# Side-chain swaps in an antibody Fv against a bacterial nucleotidyltransferase

The target was a bacterial nucleotidyltransferase, or possibly one domain of it. Its site combined a helix bearing hydrophobic and charged side chains with a strand, a second helical segment and adjoining loops.

Target sequence: MGKREIFQYIRENKPELEERFAVGKLGLFGSFVREEETAGSDIDLLVSFRREIDLFHFLELKNFLEDHLGKEVDLVMESALKPEIGKRILSEVEYV

Starting Fv: VH: QVQLQESGPGLVKPSQTLSLTCSFSGFSATDSGFAVGWIRQPSGKGLEWLAYIRSDDYKYYNPSLKSRLTISKDTSKNQVSLKITSVTAADTAVYFCARSSWAGFDYWGQGTLVTVSS VL: DIQMTQSTSSLSASVGDRVTITCRASQRISNYLAWYQQKPGKAVKLLIYYTSNLLSGVPSRFSGSGSGTDYTLTISSLQQEDFATYFCQQTHRLPLTFGQGTKLEIK

Predicted complex (target, then binder):
């Protein structure tokens, strides 16, 4: 599974992500967006939400994504990005 | 000001049901982001998360205790309750309720001691 | 389930010391790690989330670091009010699990 398949999945499931999980934006970054992934690579996703959510809500979304993508997901909250790392991530992220 | 306060029976006999109440102010059980959890701490030991409830009435229980736990909320009173059935000495602990946010449990009550003893 | 281990249960230090408290996870937790402070008779306080993000109002002498399975909380210049028990918590997978705590005692 590579970049194109991940984007297709997210696109196909966007109504459920938005309605069930209150996802605002969801973007791919890291090795998968650069198409440099290996067999052991995690899928790196950047997320924002349309309302306040709590930690359990966040973990439910992460589990949902992992189950459907069949790989570990490193789900990163956009608001948790530090300036230095965040600049790099935001420069390469591709939103769906 | 966000505040939470636990209340409980203090002393419970083995095999009985332990009932705890969390009363809170500064946020509402009707808020869309509302979430509260229960955590306990046996004497001289670490913290153990027990149960969680949120605004849409979704509930999660620690799997190791799931068969004995019931969490509920009363939105009109801004209260969350936890029941633990069939208690033993292993359930002796300080019980905390805490607000769950995306960062973690950001506001806690002071805790209430429950002792299970004959 | 992910076990969290704080190998030091008690640690003594003096005001002004640099103190480091460690926490190890039984498997990779991808920086989903929080630190809490517990003082007797006081509400538990969330200090740090996602390894290194300080909550608003937490003094800047507190910092967090780590990756993979190994994480640390550092107090750069210990103050009298920092006498407390510190817990780590993994926030990577359910069920949420805590370390056993490290009690920081001021000499």

The prefixes H: and L: mark the binder's heavy and light chains, and target residues have no prefix. Numbering is sequential along each chain, not an antibody scheme. All structures and binding outcomes here were predicted by computation, and none came from an assay.

In the starting complex, the first incumbent, both chains gathered around target L55 and F56. H:W102 reached toward I53, M77 and A80, while binder arginines met acidic residues. Each variant was made from the incumbent, the best design so far, and compared with it.

## H:S32P

With H:S32P, predicted binding held steady. Serine at this CDR-H1 position only grazed target R51, and proline did the same. The loop apparently accommodated a more rigid residue without benefit, and serine was retained.

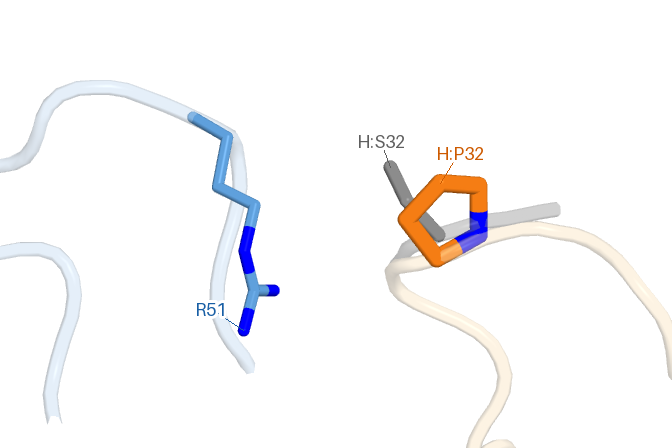
H:S32P near target R51, with the old side chain in gray, the new one in orange and the target in blue. These views use one predicted model apiece and draw its polar contacts as dashes; the text follows the consensus of the predictions, so the two can differ.

## H:R54S

In the model, H:R54S made the binder neither more nor less sticky toward the target. The CDR-H2 arginine had formed a salt bridge with E60, whereas serine merely brushed D54. H:S100 lost its contacts with D54 and H:F105 left F56, while H:S32 gained a hydrogen bond to the E52 backbone. The bridge seemed dispensable, but the swap was not adopted.

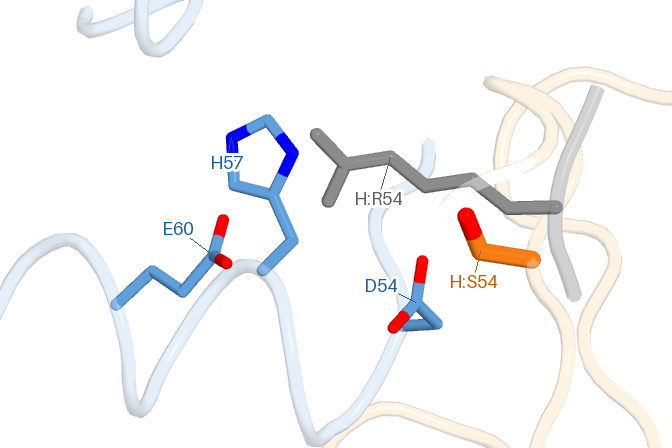
H:R54S with target D54, H57 and E60.

## L:L94G

Carrying L:L94G, the binder was predicted to bind less well than the incumbent. Leucine in CDR-L3 had rested against F56 and L59, and glycine made no lasting contact. Packing of H:S100 against D54 and H:F105 against F56 also disappeared. Uncovering the helix's hydrophobic face probably contributed to the decline, and leucine stayed.

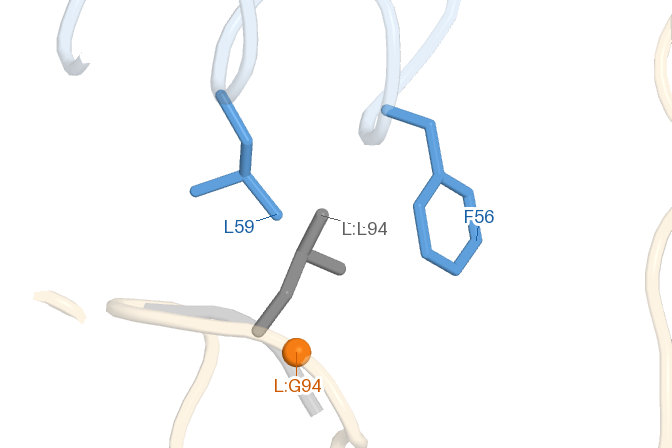
L:L94G beside target F56 and L59.

## L:L94I

When L:L94I was introduced, predicted binding improved, and this variant became the incumbent. Like leucine, isoleucine lay against F56 and L59. Elsewhere, H:Y52 gained hydrogen bonds to the backbone of L55 and F56, and H:S32 to that of E52, while H:S100 lost its hold on D54 and H:F105 on F56. Isoleucine branches closer to the main chain, which may have seated the helix more favorably while preserving its hydrophobic cover.

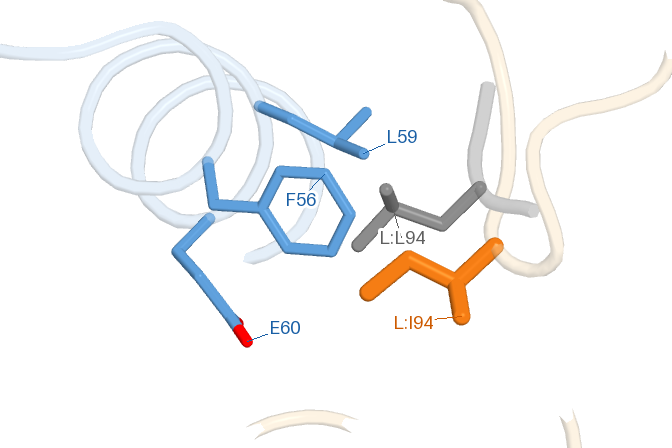
L:L94I with target F56, L59 and E60.

## L:I94M

The swap L:I94M lowered binding, according to the model. Methionine kept contact with F56 but not L59. H:R54 lost its salt bridge to D54 and its contacts with H57, although H:S32 engaged R51. Hydrophobicity alone appeared insufficient here, perhaps because a flexible, unbranched chain filled the space less well. Isoleucine was kept.

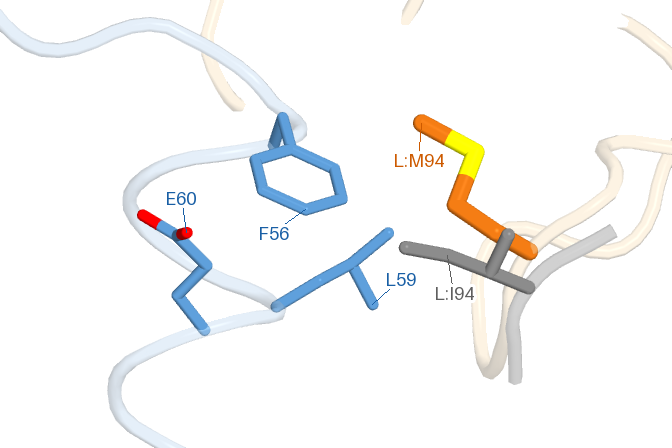
L:I94M with target F56, L59 and E60.

## H:R54V

H:R54V left the binder's predicted grip on the target as it was. In this incumbent, arginine lay against D54 and H57, forming a salt bridge with the former and a hydrogen bond with the latter. Valine scarcely reached D54. H:S32 gained a hydrogen bond to R51, and L:Y50 lost its bond to D74. A small residue again seemed adequate, though arginine remained.

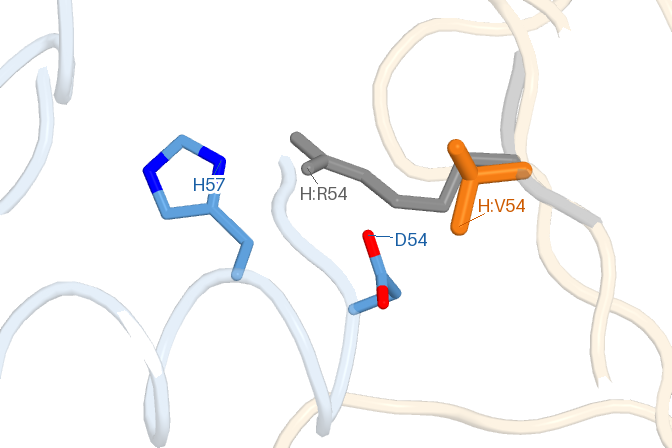
H:R54V beside target D54 and H57.

## L:R28H

Bearing L:R28H, the variant matched the incumbent in computed binding and was set aside. The CDR-L1 salt bridge to E72 gave way to glancing contact with D42 and E72, and L:S30 lost its hydrogen bond to E72. Compensation may have come from L:R93, which paired with E72, and from a main-chain hydrogen bond between H:W102 and I53.

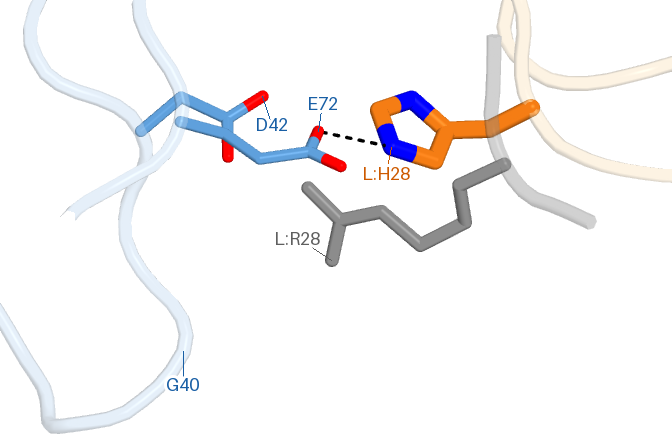
L:R28H near target G40, D42 and E72.

## L:R93I

When L:R93I was placed in the incumbent, predicted binding declined. This CDR-L3 arginine had formed a salt bridge with E66 and a hydrogen bond with N63, despite lying near the positive K62. Isoleucine found no stable partner, and H:R54 lost its hydrogen bond to H57. The polar contacts presumably outweighed any repulsion from K62, and arginine was retained.

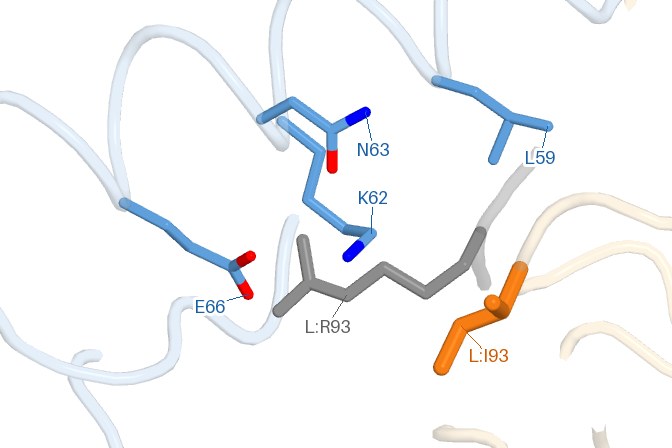
L:R93I with target L59, K62, N63 and E66.

## L:S52T

L:S52T was tried, and modelled binding stayed level. This CDR-L2 residue hydrogen-bonded to K82 through its backbone, which threonine could do as readily as serine. L:S30 lost its hydrogen bond to E72 at no evident cost. The incumbent stood.

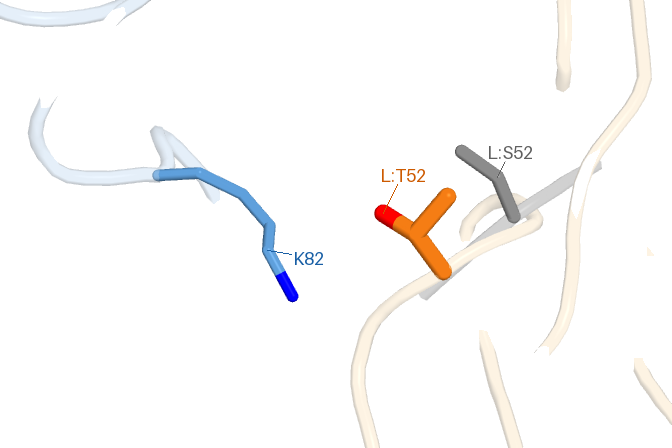
L:S52T beside target K82.

## L:H92F

By prediction, L:H92F made the Fv no stickier and no less sticky. Histidine in CDR-L3 had hydrogen-bonded to K62 through both backbone and side chain, whereas phenylalanine simply leaned against it. Hydrogen bonds from H:R54 to H57, L:S30 to E72 and L:Y50 to D74 were also lost. New packing, including H:S32 against R51, and an L:R93 salt bridge to E72 may have offset these losses. Histidine stayed.

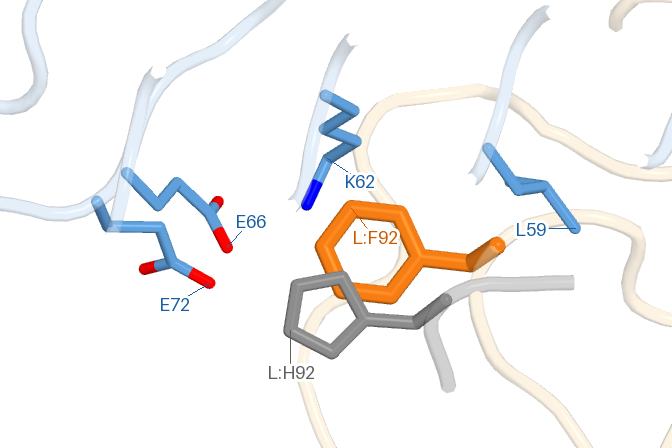
L:H92F among target L59, K62, E66 and E72.

## L:N53I

With L:N53I, the binder was unchanged in expected binding relative to the incumbent. Asparagine in CDR-L2 had only skimmed A80 and K82, while isoleucine settled against A80. Alanine offers little surface to bury, which may explain the lack of gain. The swap was not carried forward.

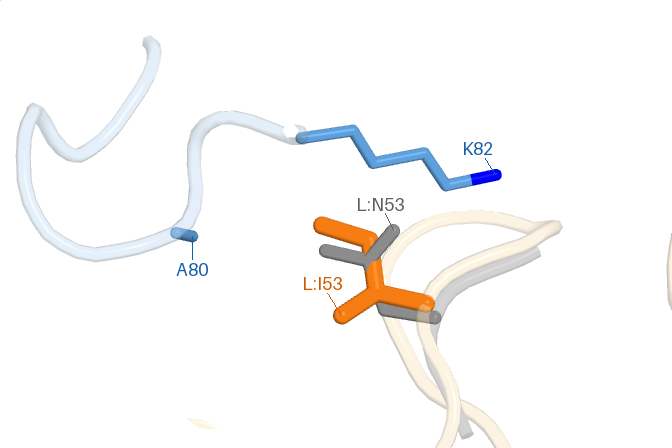
L:N53I near target A80 and K82.

## H:R54Y

On introduction of H:R54Y, predicted binding fell sharply. Tyrosine gave up arginine's salt bridge to D54 and its contacts with H57, instead pressing against D54 and F56 and hydrogen-bonding to E60. H:W102 gained a main-chain hydrogen bond with I53.

These contacts did not readily explain so large a fall, since serine and valine had shed arginine's interactions without penalty. A bulky, rigid ring may have fitted poorly beside D54 and F56, where a small or flexible side chain could be accommodated. Arginine was kept.

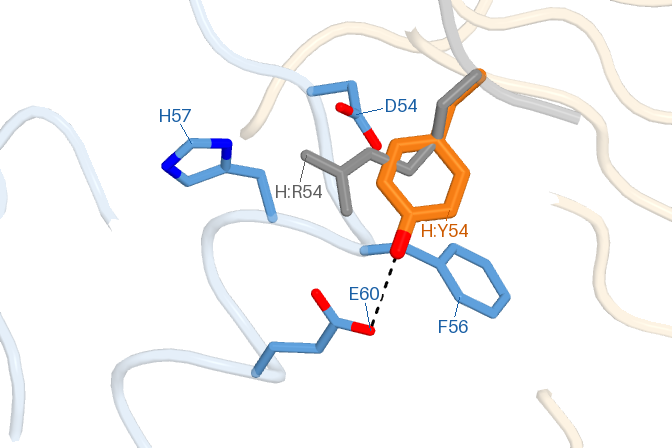
H:R54Y among target D54, F56, H57 and E60.

## L:Y32V

With L:Y32V, binding dropped in the model. Valine preserved this CDR-L1 position's contact with K62 but could not make tyrosine's hydrogen bond to the L75 backbone. L:Y50 picked up a bond to that backbone, yet H:R54 disengaged from H57 and L:S52 lost its bond to K82. Tyrosine's reach and hydroxyl probably helped position the light chain against the strand, and it was retained.

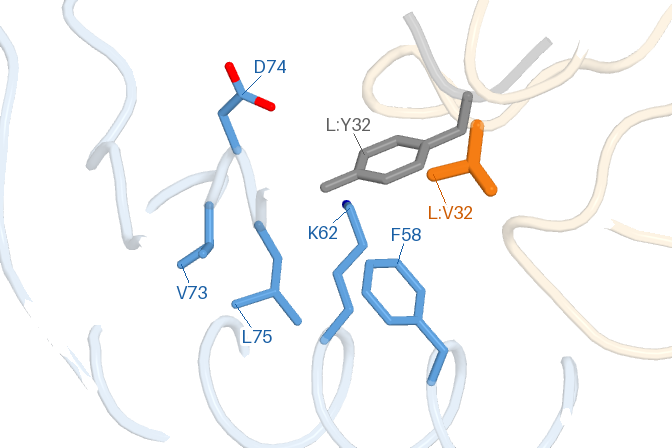
L:Y32V with target F58, K62, V73, D74 and L75.

## H:Y58K

H:Y58K rendered the binder stickier in the prediction, and the variant became the incumbent, with L:L94I still in place. Tyrosine at this CDR-H2 position had made no persistent contact, whereas lysine formed a salt bridge with E60. L:S30 lost its hydrogen bond to E72. The gain plausibly came from giving an unengaged position a long, positive side chain within reach of an acid on the helix.

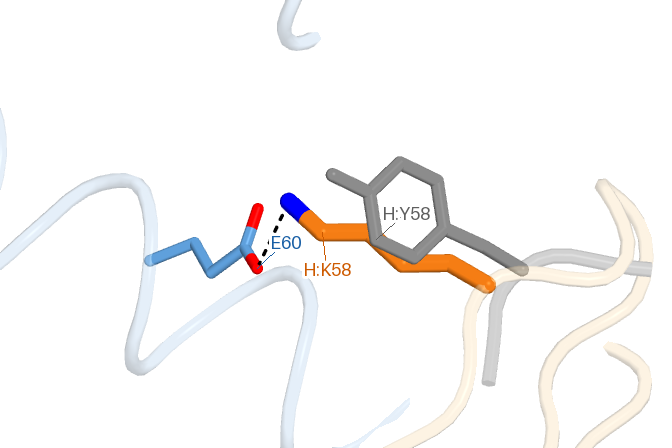
H:Y58K beside target E60.

## H:Y60F

Carrying H:Y60F, the binder equalled the new incumbent in predicted binding. Phenylalanine maintained the CDR-H2 ring's packing against F56 and E60 but lacked the hydroxyl that had bonded to E60. That hydrogen bond therefore seemed to add little. Tyrosine remained.

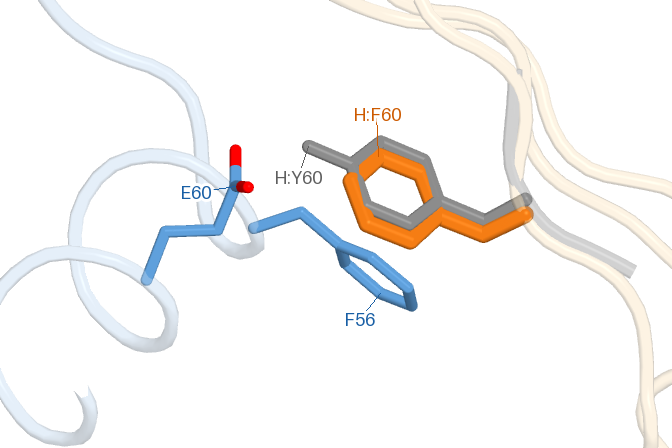
H:Y60F with target F56 and E60.

## L:H92N

When L:H92N was introduced, computed binding held steady. Asparagine reproduced histidine's backbone and side-chain hydrogen bonds to K62, consistent with an amide standing in for the ring as an acceptor. The incumbent was retained.

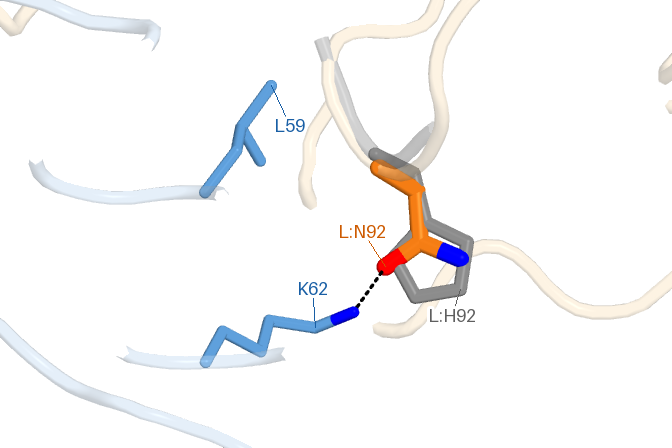
L:H92N near target L59 and K62.

## H:K59E

The charge reversal H:K59E did not shift modelled binding. Neither lysine nor glutamate made sustained contact with the target from this CDR-H2 position. Although it adjoined H:K58, its charge apparently mattered little without a partner. Lysine stayed.

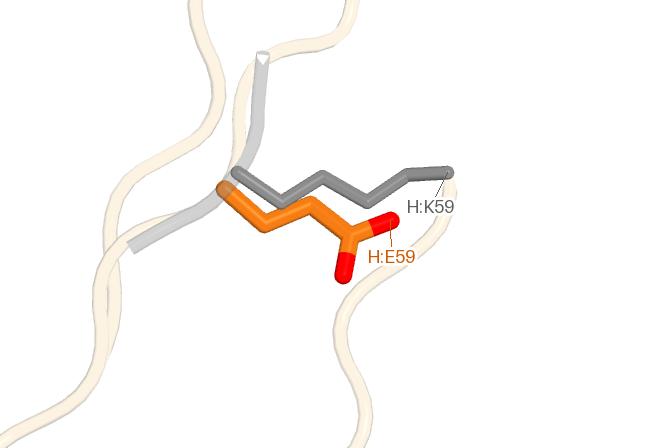
H:K59E, with no target residue close enough to be drawn.

## H:G33S

H:G33S neither tightened nor loosened the predicted hold on the target. Glycine in CDR-H1 had lain at the fringe of E52, I53 and D54, and serine made fuller contact with E52 and I53. There seemed to be room for a small side chain but no reward for it, and glycine was kept.

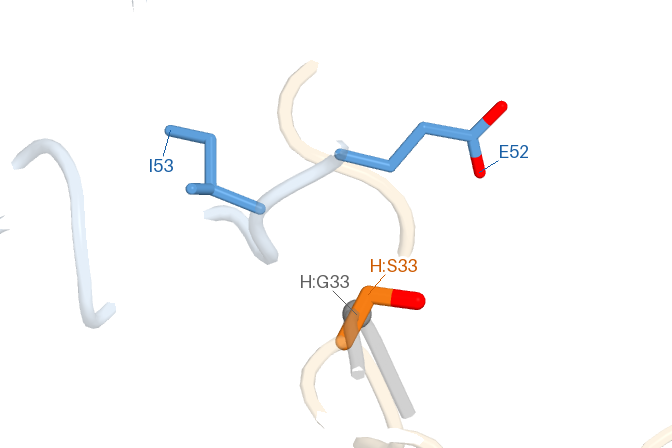
H:G33S beside target E52 and I53.

## The final design: L:L94I/H:Y58K

The best design overall carried L:L94I/H:Y58K. It was predicted to bind better than the starting Fv, and its interface was modelled with confidence.

Final Fv: VH: QVQLQESGPGLVKPSQTLSLTCSFSGFSATDSGFAVGWIRQPSGKGLEWLAYIRSDDKKYYNPSLKSRLTISKDTSKNQVSLKITSVTAADTAVYFCARSSWAGFDYWGQGTLVTVSS VL: DIQMTQSTSSLSASVGDRVTITCRASQRISNYLAWYQQKPGKAVKLLIYYTSNLLSGVPSRFSGSGSGTDYTLTISSLQQEDFATYFCQQTHRIPLTFGQGTKLEIK

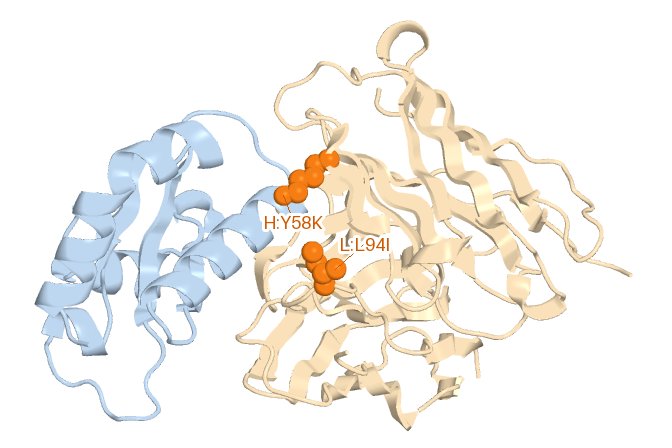
The whole final complex, with the target in pale blue, the binder in pale orange and the side chains of L:L94I/H:Y58K as orange spheres.

## What the target asked of a binder

The predictions favored a well-fitted hydrophobic surround for L55 and F56. In the final design, H:W49, H:Y52, H:Y60, L:I94 and L:L96 enclosed F56, L:T91 and L:L96 met L55, and H:W102 covered I53, M77 and A80. Of these positions, only L:94 and H:60 were varied. The first did best with a branched aliphatic side chain, isoleucine ahead of leucine, and the second accepted tyrosine or phenylalanine.

Around this core, the predictions favored long, positive side chains facing the helix's acids, with H:K58 at E60 and L:R93 at E66. They also favored tyrosine at L:32, reaching the L75 backbone. H:Y52 and H:S101 supplied further hydrogen bonds to the target's backbone, though neither was tested. The swaps tried at H:32, H:33, H:59, L:28, L:52, L:53 and L:92 were neutral, even where they added contact.

The choices to avoid, by these predictions, were glycine or methionine at L:94, isoleucine at L:93 and valine at L:32. The most costly was tyrosine at H:54, a position that tolerated flexible arginine or the smaller serine and valine.